# Substitutions in a minibinder against a Lactococcus lactis protein

The target is a DUF722 domain-containing protein from Lactococcus lactis.

Target sequence: MSDKTDKLIEEYISGILDIKIKYRERELSLEGNNLSKDTILQMLKIRKDLFDDLMNMIKGQPIERIIISRFLYHLTWLEVGERLCLEESTARKKYYQFKKIVNEIFKKI

Starting binder sequence: MKVTITTVYVTKEELAEYKREHAENALEPHDDGLYAVFIFEYPDRLIIVIFYPEGDRIVEREIRLDPEFVEAYRAAQ

In silico complex, binder last:
Amino acid sequence: MSDKTDKLIEEYISGILDIKIKYRERELSLEGNNLSKDTILQMLKIRKDLFDDLMNMIKGQPIERIIISRFLYHLTWLEVGERLCLEESTARKKYYQFKKIVNEIFKKI
Amino acid sequence: MKVTITTVYVTKEELAEYKREHAENALEPHDDGLYAVFIFEYPDRLIIVIFYPEGDRIVEREIRLDPEFVEAYRAAQ
């Protein structure tokens, strides 16, 4: 499961991206550096903004629950299907459709 | 390095027209338009547009990335 795009989605969903942003902000503040000019912090925040918008786009749709079940609750595809009353293959297809969008965005950045 | 984010509200008809006008830039699967994401590549910018519902309105989020930001992003990967 762990290709680059899966890792980006997991990082966002699990809260690791938020932690990375917080750490970078703290590092810059302790060094007296200008937060608004730091490329790494800007990259992390843009990634956060893009995922926030994507999650708003899918809010209330089955794909939202699939992503949360998979990456926050660490359910297997079988367990995702059982929890959501979906065929396992349907849940995987919906995830791969979303994953393709994420990949297309981030490969161009 | 410049990043610009714009948020506006649009109607369902405006979104439908946008989808028709920019079909070649859409990232949607062939399914019934569950997603509304568009990417525009220009020599002087990269633009990502995401539409999502908010109450009874549709939000258009435009994220504009200058080439300098994109190059810095890739170099830091």

Every structure and outcome here is a computed prediction, not a measurement.

## Binder strands 4 and 5 and their surroundings

The first step combines L34Y and Y52N, and predicted affinity falls sharply. Binder L34, in a loop, has no stable target contact, whereas Y52 on strand 4 lies against target D53, N56 and M57. The variant cannot be placed reliably. Losing the broad tyrosine ring is a plausible cause, but L34Y may contribute. The starting design remains the baseline.

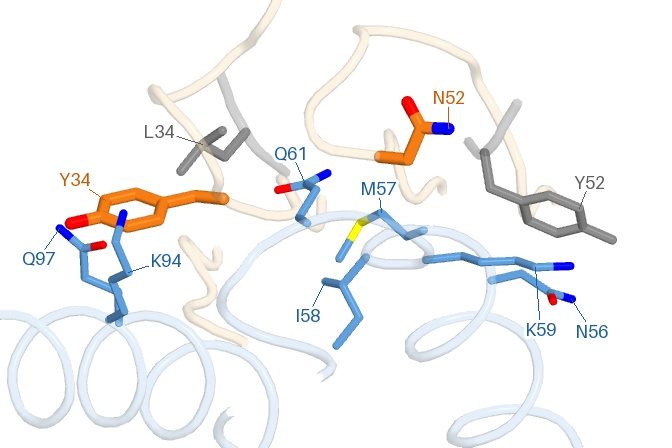
Y52N and L34Y laid onto the earlier pose near target N56, M57 and K94, with old side chains gray, new ones orange and target residues blue. The close-ups each come from a single predicted structure, whose polar contacts are dashed; the text follows the consensus of the predictions, so the two can differ.

Next, I63F ranks above the baseline in predicted affinity. On strand 5, the isoleucine touches only target L50, while phenylalanine spans D49, L50 and D53. A flat ring can cover both a leucine and the carbon stems of nearby acidic residues, which may explain the gain here. F63 joins the baseline.

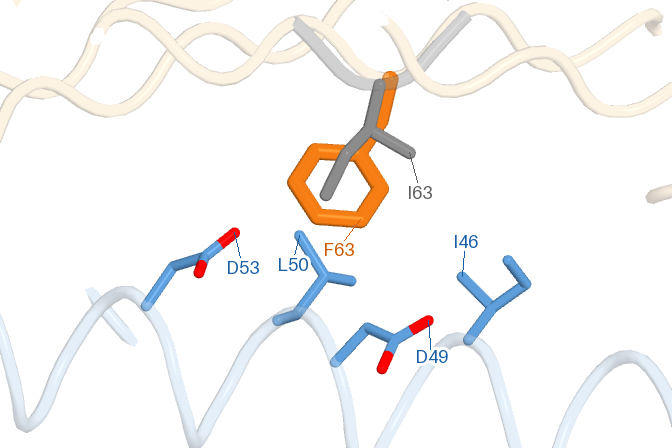
I63F beside target I46, D49, L50 and D53.

With F63L in place, the target is predicted to be engaged less well. Leucine touches target I46 and L50 but gives up D49 and D53, and binder I5 loses target I46. Both side chains are hydrophobic, so the difference probably lies in shape and reach. F63 stays.

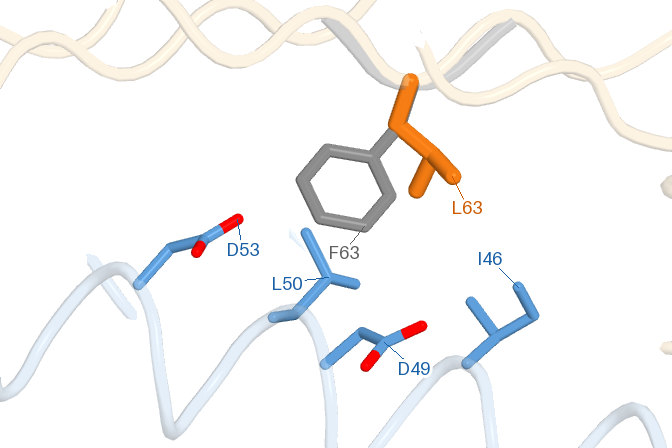
F63L beside target I46, D49, L50 and D53.

Our model suggests that F51M with R74V hinders recognition. Position 51 on strand 4 only grazes target M57 with either residue. R74 on helix 2 hydrogen-bonds to the backbone of target K108 and I109, while valine makes no lasting contact. Those lost bonds may matter, although F51M is not tested separately. The pair is dropped.

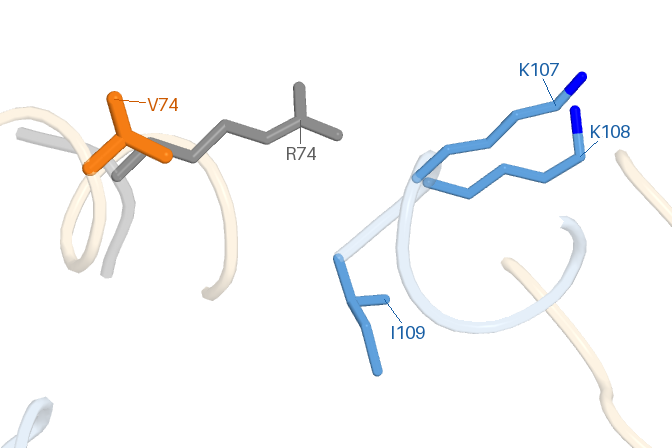
R74V near target K107, K108 and I109.

## Binder strand 2 and the rest of the sheet

In silico, P29V, Y35S, E60A and V70I together should raise affinity. On strand 2, valine reaches target I101 and E104, where proline had no steady contact, and binder L27 lets go of both. Neighboring H30 gains target M57 and I101. In the loop, S35 keeps target M57 but loses the tyrosine's contacts with I58 and I101. Position 60 on strand 5 stays off the target, and position 70 on helix 2 keeps target I109.

Valine suits a strand better than proline does, so strand 2 may settle more favorably, but no single substitution can take the credit. All four enter the baseline.

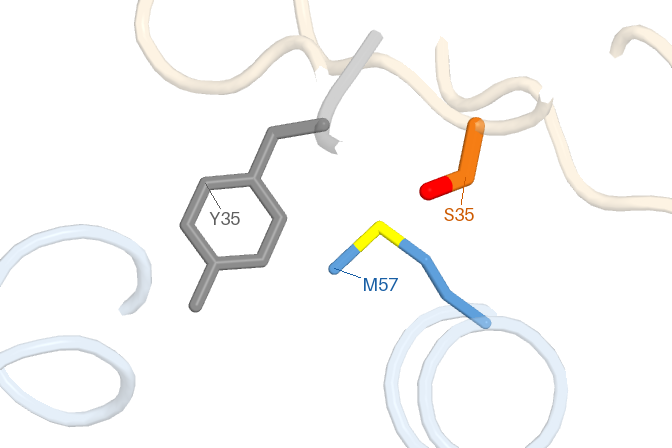
Y35S beside target M57, with the old binder laid onto the new pose.

The variant carrying K2I and F63W shows a loss in predicted affinity. Loop position 2 gives up faint contacts with target T39 and Q42. Tryptophan keeps the phenylalanine's partners, adds target I46 and hydrogen-bonds to D53, but binder I5 loses target I46 and D49. The larger ring may crowd its neighbor, though K2I could also be responsible. Neither is kept.

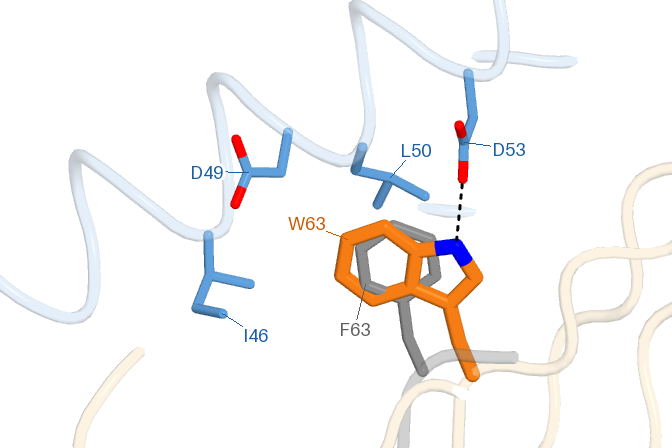
F63W beside target I46, D49, L50 and D53.

K2G with A36F also falls below the baseline in the prediction. Glycine loses the lysine's faint contacts, and position 36 on strand 3 merely brushes target M57 before and after. Nearby, binder H30 trades its packing on target M57 and I101 for a hydrogen bond to the M57 backbone. The substituted residues' own contacts do little to explain the loss, and the baseline stands.

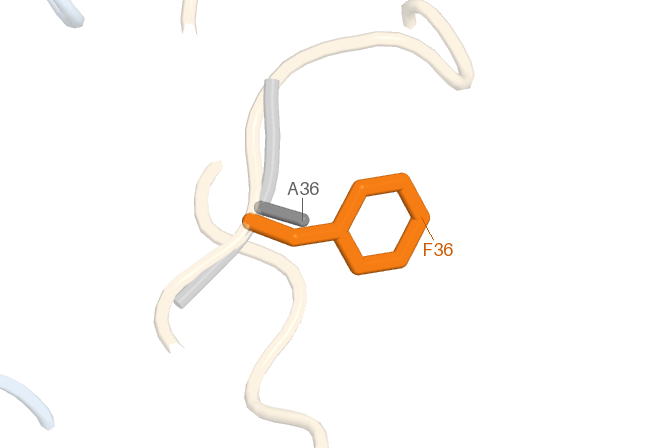
A36F, with no target residue close enough to be drawn.

With F51R and F63S, predicted engagement is far worse. Position 51 still only skims target M57, while serine reduces the ring's three partners to a light touch on target L50. Uncovering that leucine may be costly, and so may putting a charge in place of the hydrophobic F51. Both are discarded.

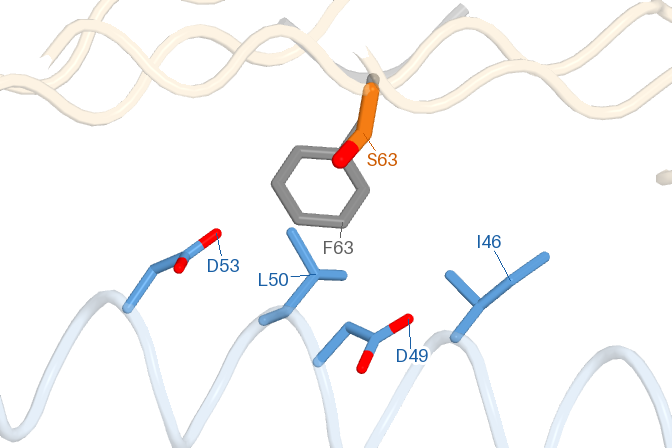
F63S near target I46, D49, L50 and D53.

Our model suggests that V29H, E41M, F63S and L65W together severely hinder recognition. In the baseline, V29 meets target I101 and E104, E41 on strand 3 forms a salt bridge with target K108, F63 covers target D49, L50 and D53, and L65 on strand 5 touches target I109. No trustworthy pose emerges for the variant. Methionine cannot form that salt bridge, but with four contact sites altered the cause is unresolved. The baseline holds.

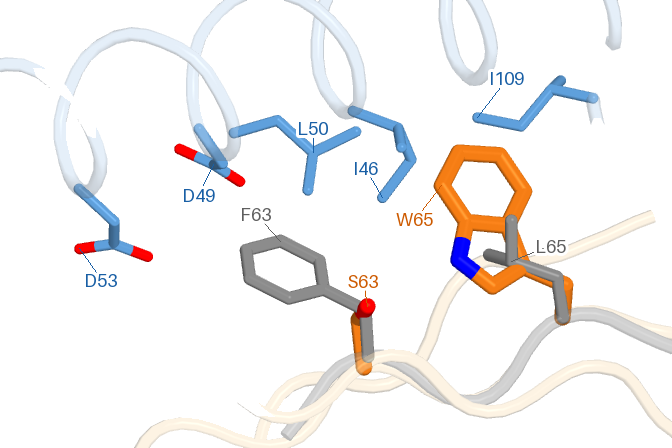
F63S and L65W laid onto the earlier pose near target I46, D49, L50, D53 and I109.

In silico, H30F with R74W should leave affinity about the same. Position 30 moves from target M57 and I101 to target I58, I63, K94, Q97 and F98, a partly hydrophobic patch that can suit phenylalanine. W74 keeps the packing and backbone hydrogen bond to target I109 but loses the bond to K108. Binder V29 also leaves target I101 and E104. Gains and losses may cancel, and neither substitution is adopted.

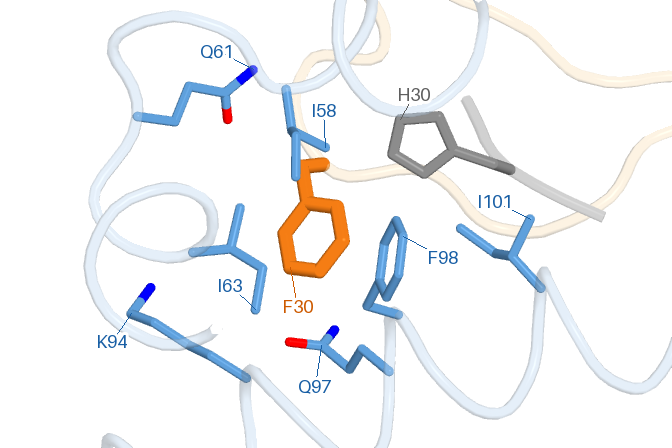
H30F near target I58, I63, K94, Q97 and F98, with the old binder laid onto the new pose.

The V3I and I39F variant loses predicted affinity. Position 3 on strand 1 touches target I46 either way. On strand 3, I39 meets target E104, I105 and K108, but phenylalanine retains only K108, and binder I48 loses target I105 too. The ring may fit this spot poorly and loosen the packing around that isoleucine, although V3I is not ruled out. The baseline is unchanged.

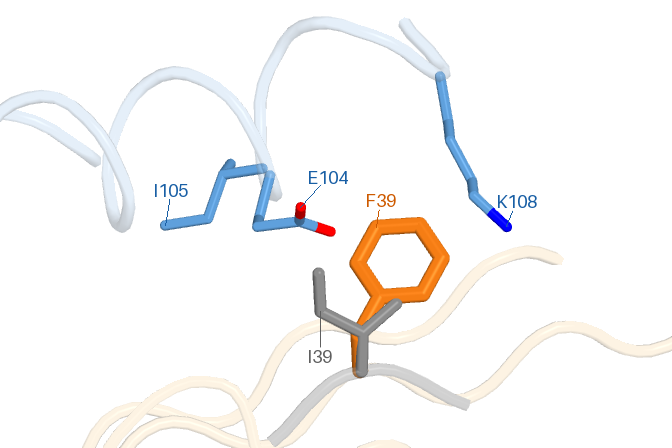
I39F beside target E104, I105 and K108.

## Binder helix 2 and the adjoining strands

P67K with F69V, both in helix 2, places above the baseline in predicted affinity. Position 67 has no stable target contact as either residue. Position 69 shifts from target Q42 and M43 to T39 and M43, while binder V3 gains target Q42, Y73 gains L44, and L65 moves from I109 to I46. The smaller valine may let the helix settle against the target, or replacing proline may alter the helix itself. Both are carried forward.

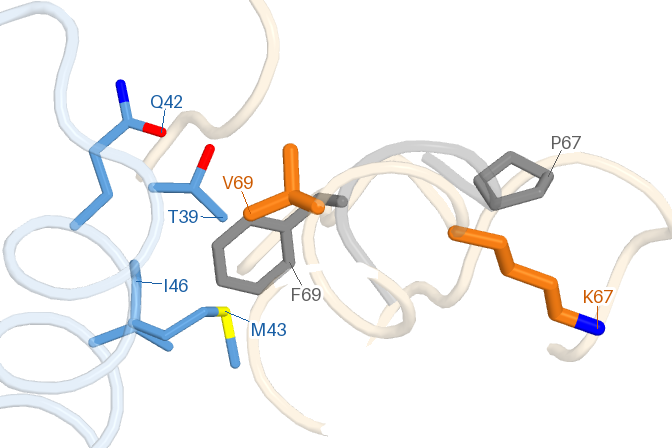
F69V and P67K, with target T39, Q42, M43 and I46.

With R61S alone, the target is predicted to be engaged far less well. R61 on strand 5 rests against target D53 and forms a salt bridge with it, whereas serine only grazes target M57. The pose shifts, and binder V3 and I5 lose target I46. Serine has neither the charge nor the length of arginine, so the result suggests that this pairing helps hold the sheet in position. R61 stays.

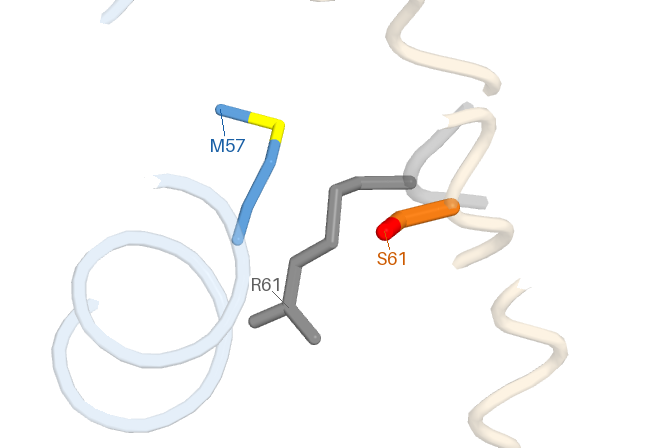
R61S near target M57, with the old binder laid onto the new pose.

Our model suggests that L46G with I70L weakens recognition. Binder L46 on strand 4 lies against target K108, a contact that glycine cannot keep. Position 70 still touches target I109, but binder Y73 loses target L44 and R47, and R74 loses its bond to the target K107 backbone. Glycine may loosen the strand, or leucine may reposition the helix. The pair is set aside.

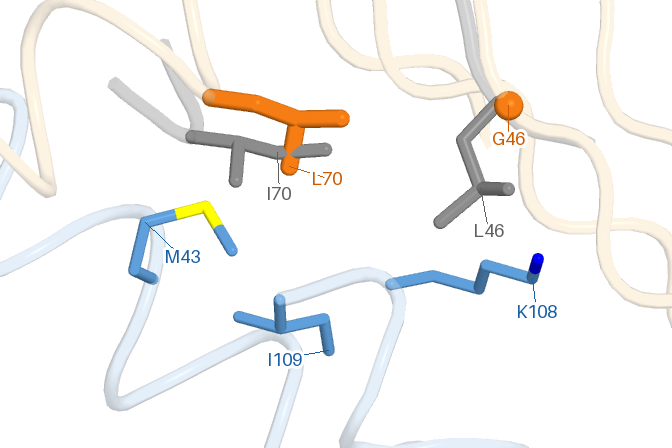
I70L and L46G near target M43, K108 and I109.

## Binder strands 2 and 5

In silico, V29K should barely alter affinity. Lysine gives up the valine's contacts with target I101 and E104 and forms no salt bridge with that glutamate, while binder L27 picks up E104. The valine's own packing therefore seems dispensable, which cautions against crediting it for the earlier gain. The baseline keeps V29.

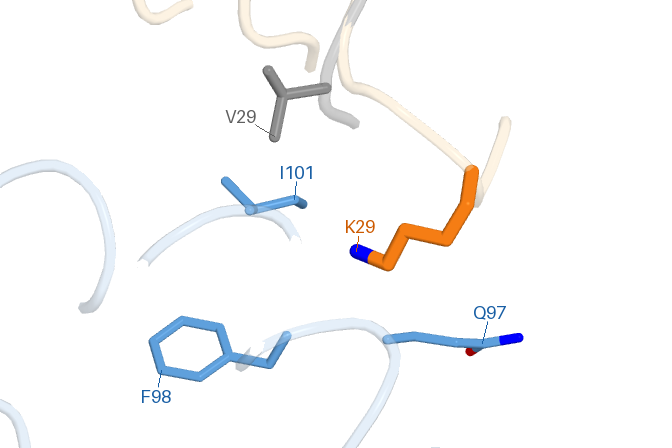
V29K near target Q97, F98 and I101, with the old binder laid onto the new pose.

The H30E and F63T variant shows little change in predicted affinity. Glutamate swaps the histidine's packing on target M57 and I101 for a salt bridge with target K94. Threonine keeps target I46 and L50, which the ring also touches in this baseline, but loses D49 and D53. The new charge pair may offset the smaller side chain, or the ring may matter less in this setting. Neither substitution is retained.

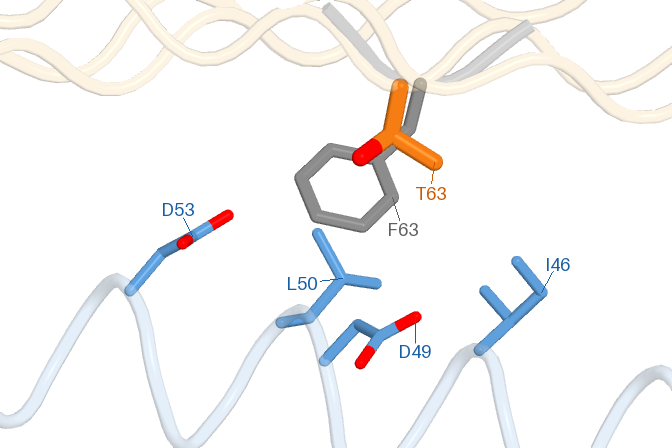
F63T beside target I46, D49, L50 and D53.

## The resulting interface

The best design carries P29V, Y35S, E60A, I63F, P67K, F69V and V70I. Its predicted binding is far better than that of the starting design, and its interface is modelled with confidence.

Final binder sequence: MKVTITTVYVTKEELAEYKREHAENALEVHDDGLSAVFIFEYPDRLIIVIFYPEGDRIVAREFRLDKEVIEAYRAAQ

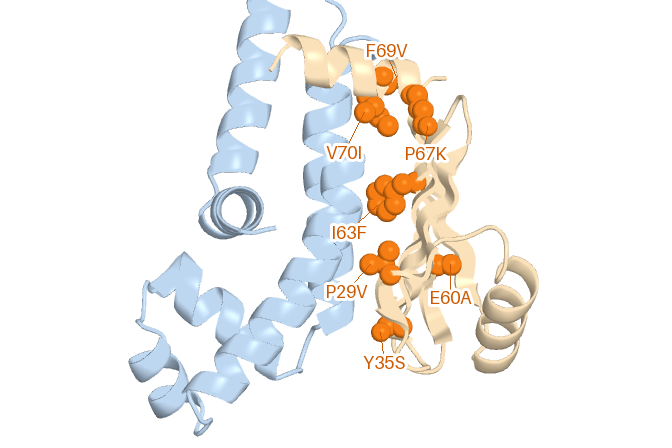
The whole final complex, with the target pale blue, the binder pale orange and side chains that differ from the start as orange spheres.

The predictions favor a binder that covers the target's hydrophobic helical surface and pairs with the charges beside it. The clearest single-substitution evidence lies on binder strand 5. Position 61 favors a long, positive side chain that reaches target D53. At position 63, phenylalanine over target L50 is preferred to isoleucine or leucine, although threonine is tolerated alongside H30E.

Evidence from combined substitutions is less certain. It favors keeping binder Y52 against target D53, N56 and M57, the aliphatic I39 and L46 around target I105 and K108, and a hydrogen-bond donor at position 74 for the target's C-terminal backbone. Binder E41 pairs with target K108, and in helix 2 a compact V69 accompanies Y73 on the surface around target M43. Positions 29 and 30 appear more permissive.

Above all, the predictions argue against serine at binder position 61. Variants with serine at 63, asparagine at 52 or glycine at 46 also fare poorly. Extra bulk is no dependable remedy, since variants with tryptophan at 63 or phenylalanine at 39 lose neighboring contacts and predicted affinity.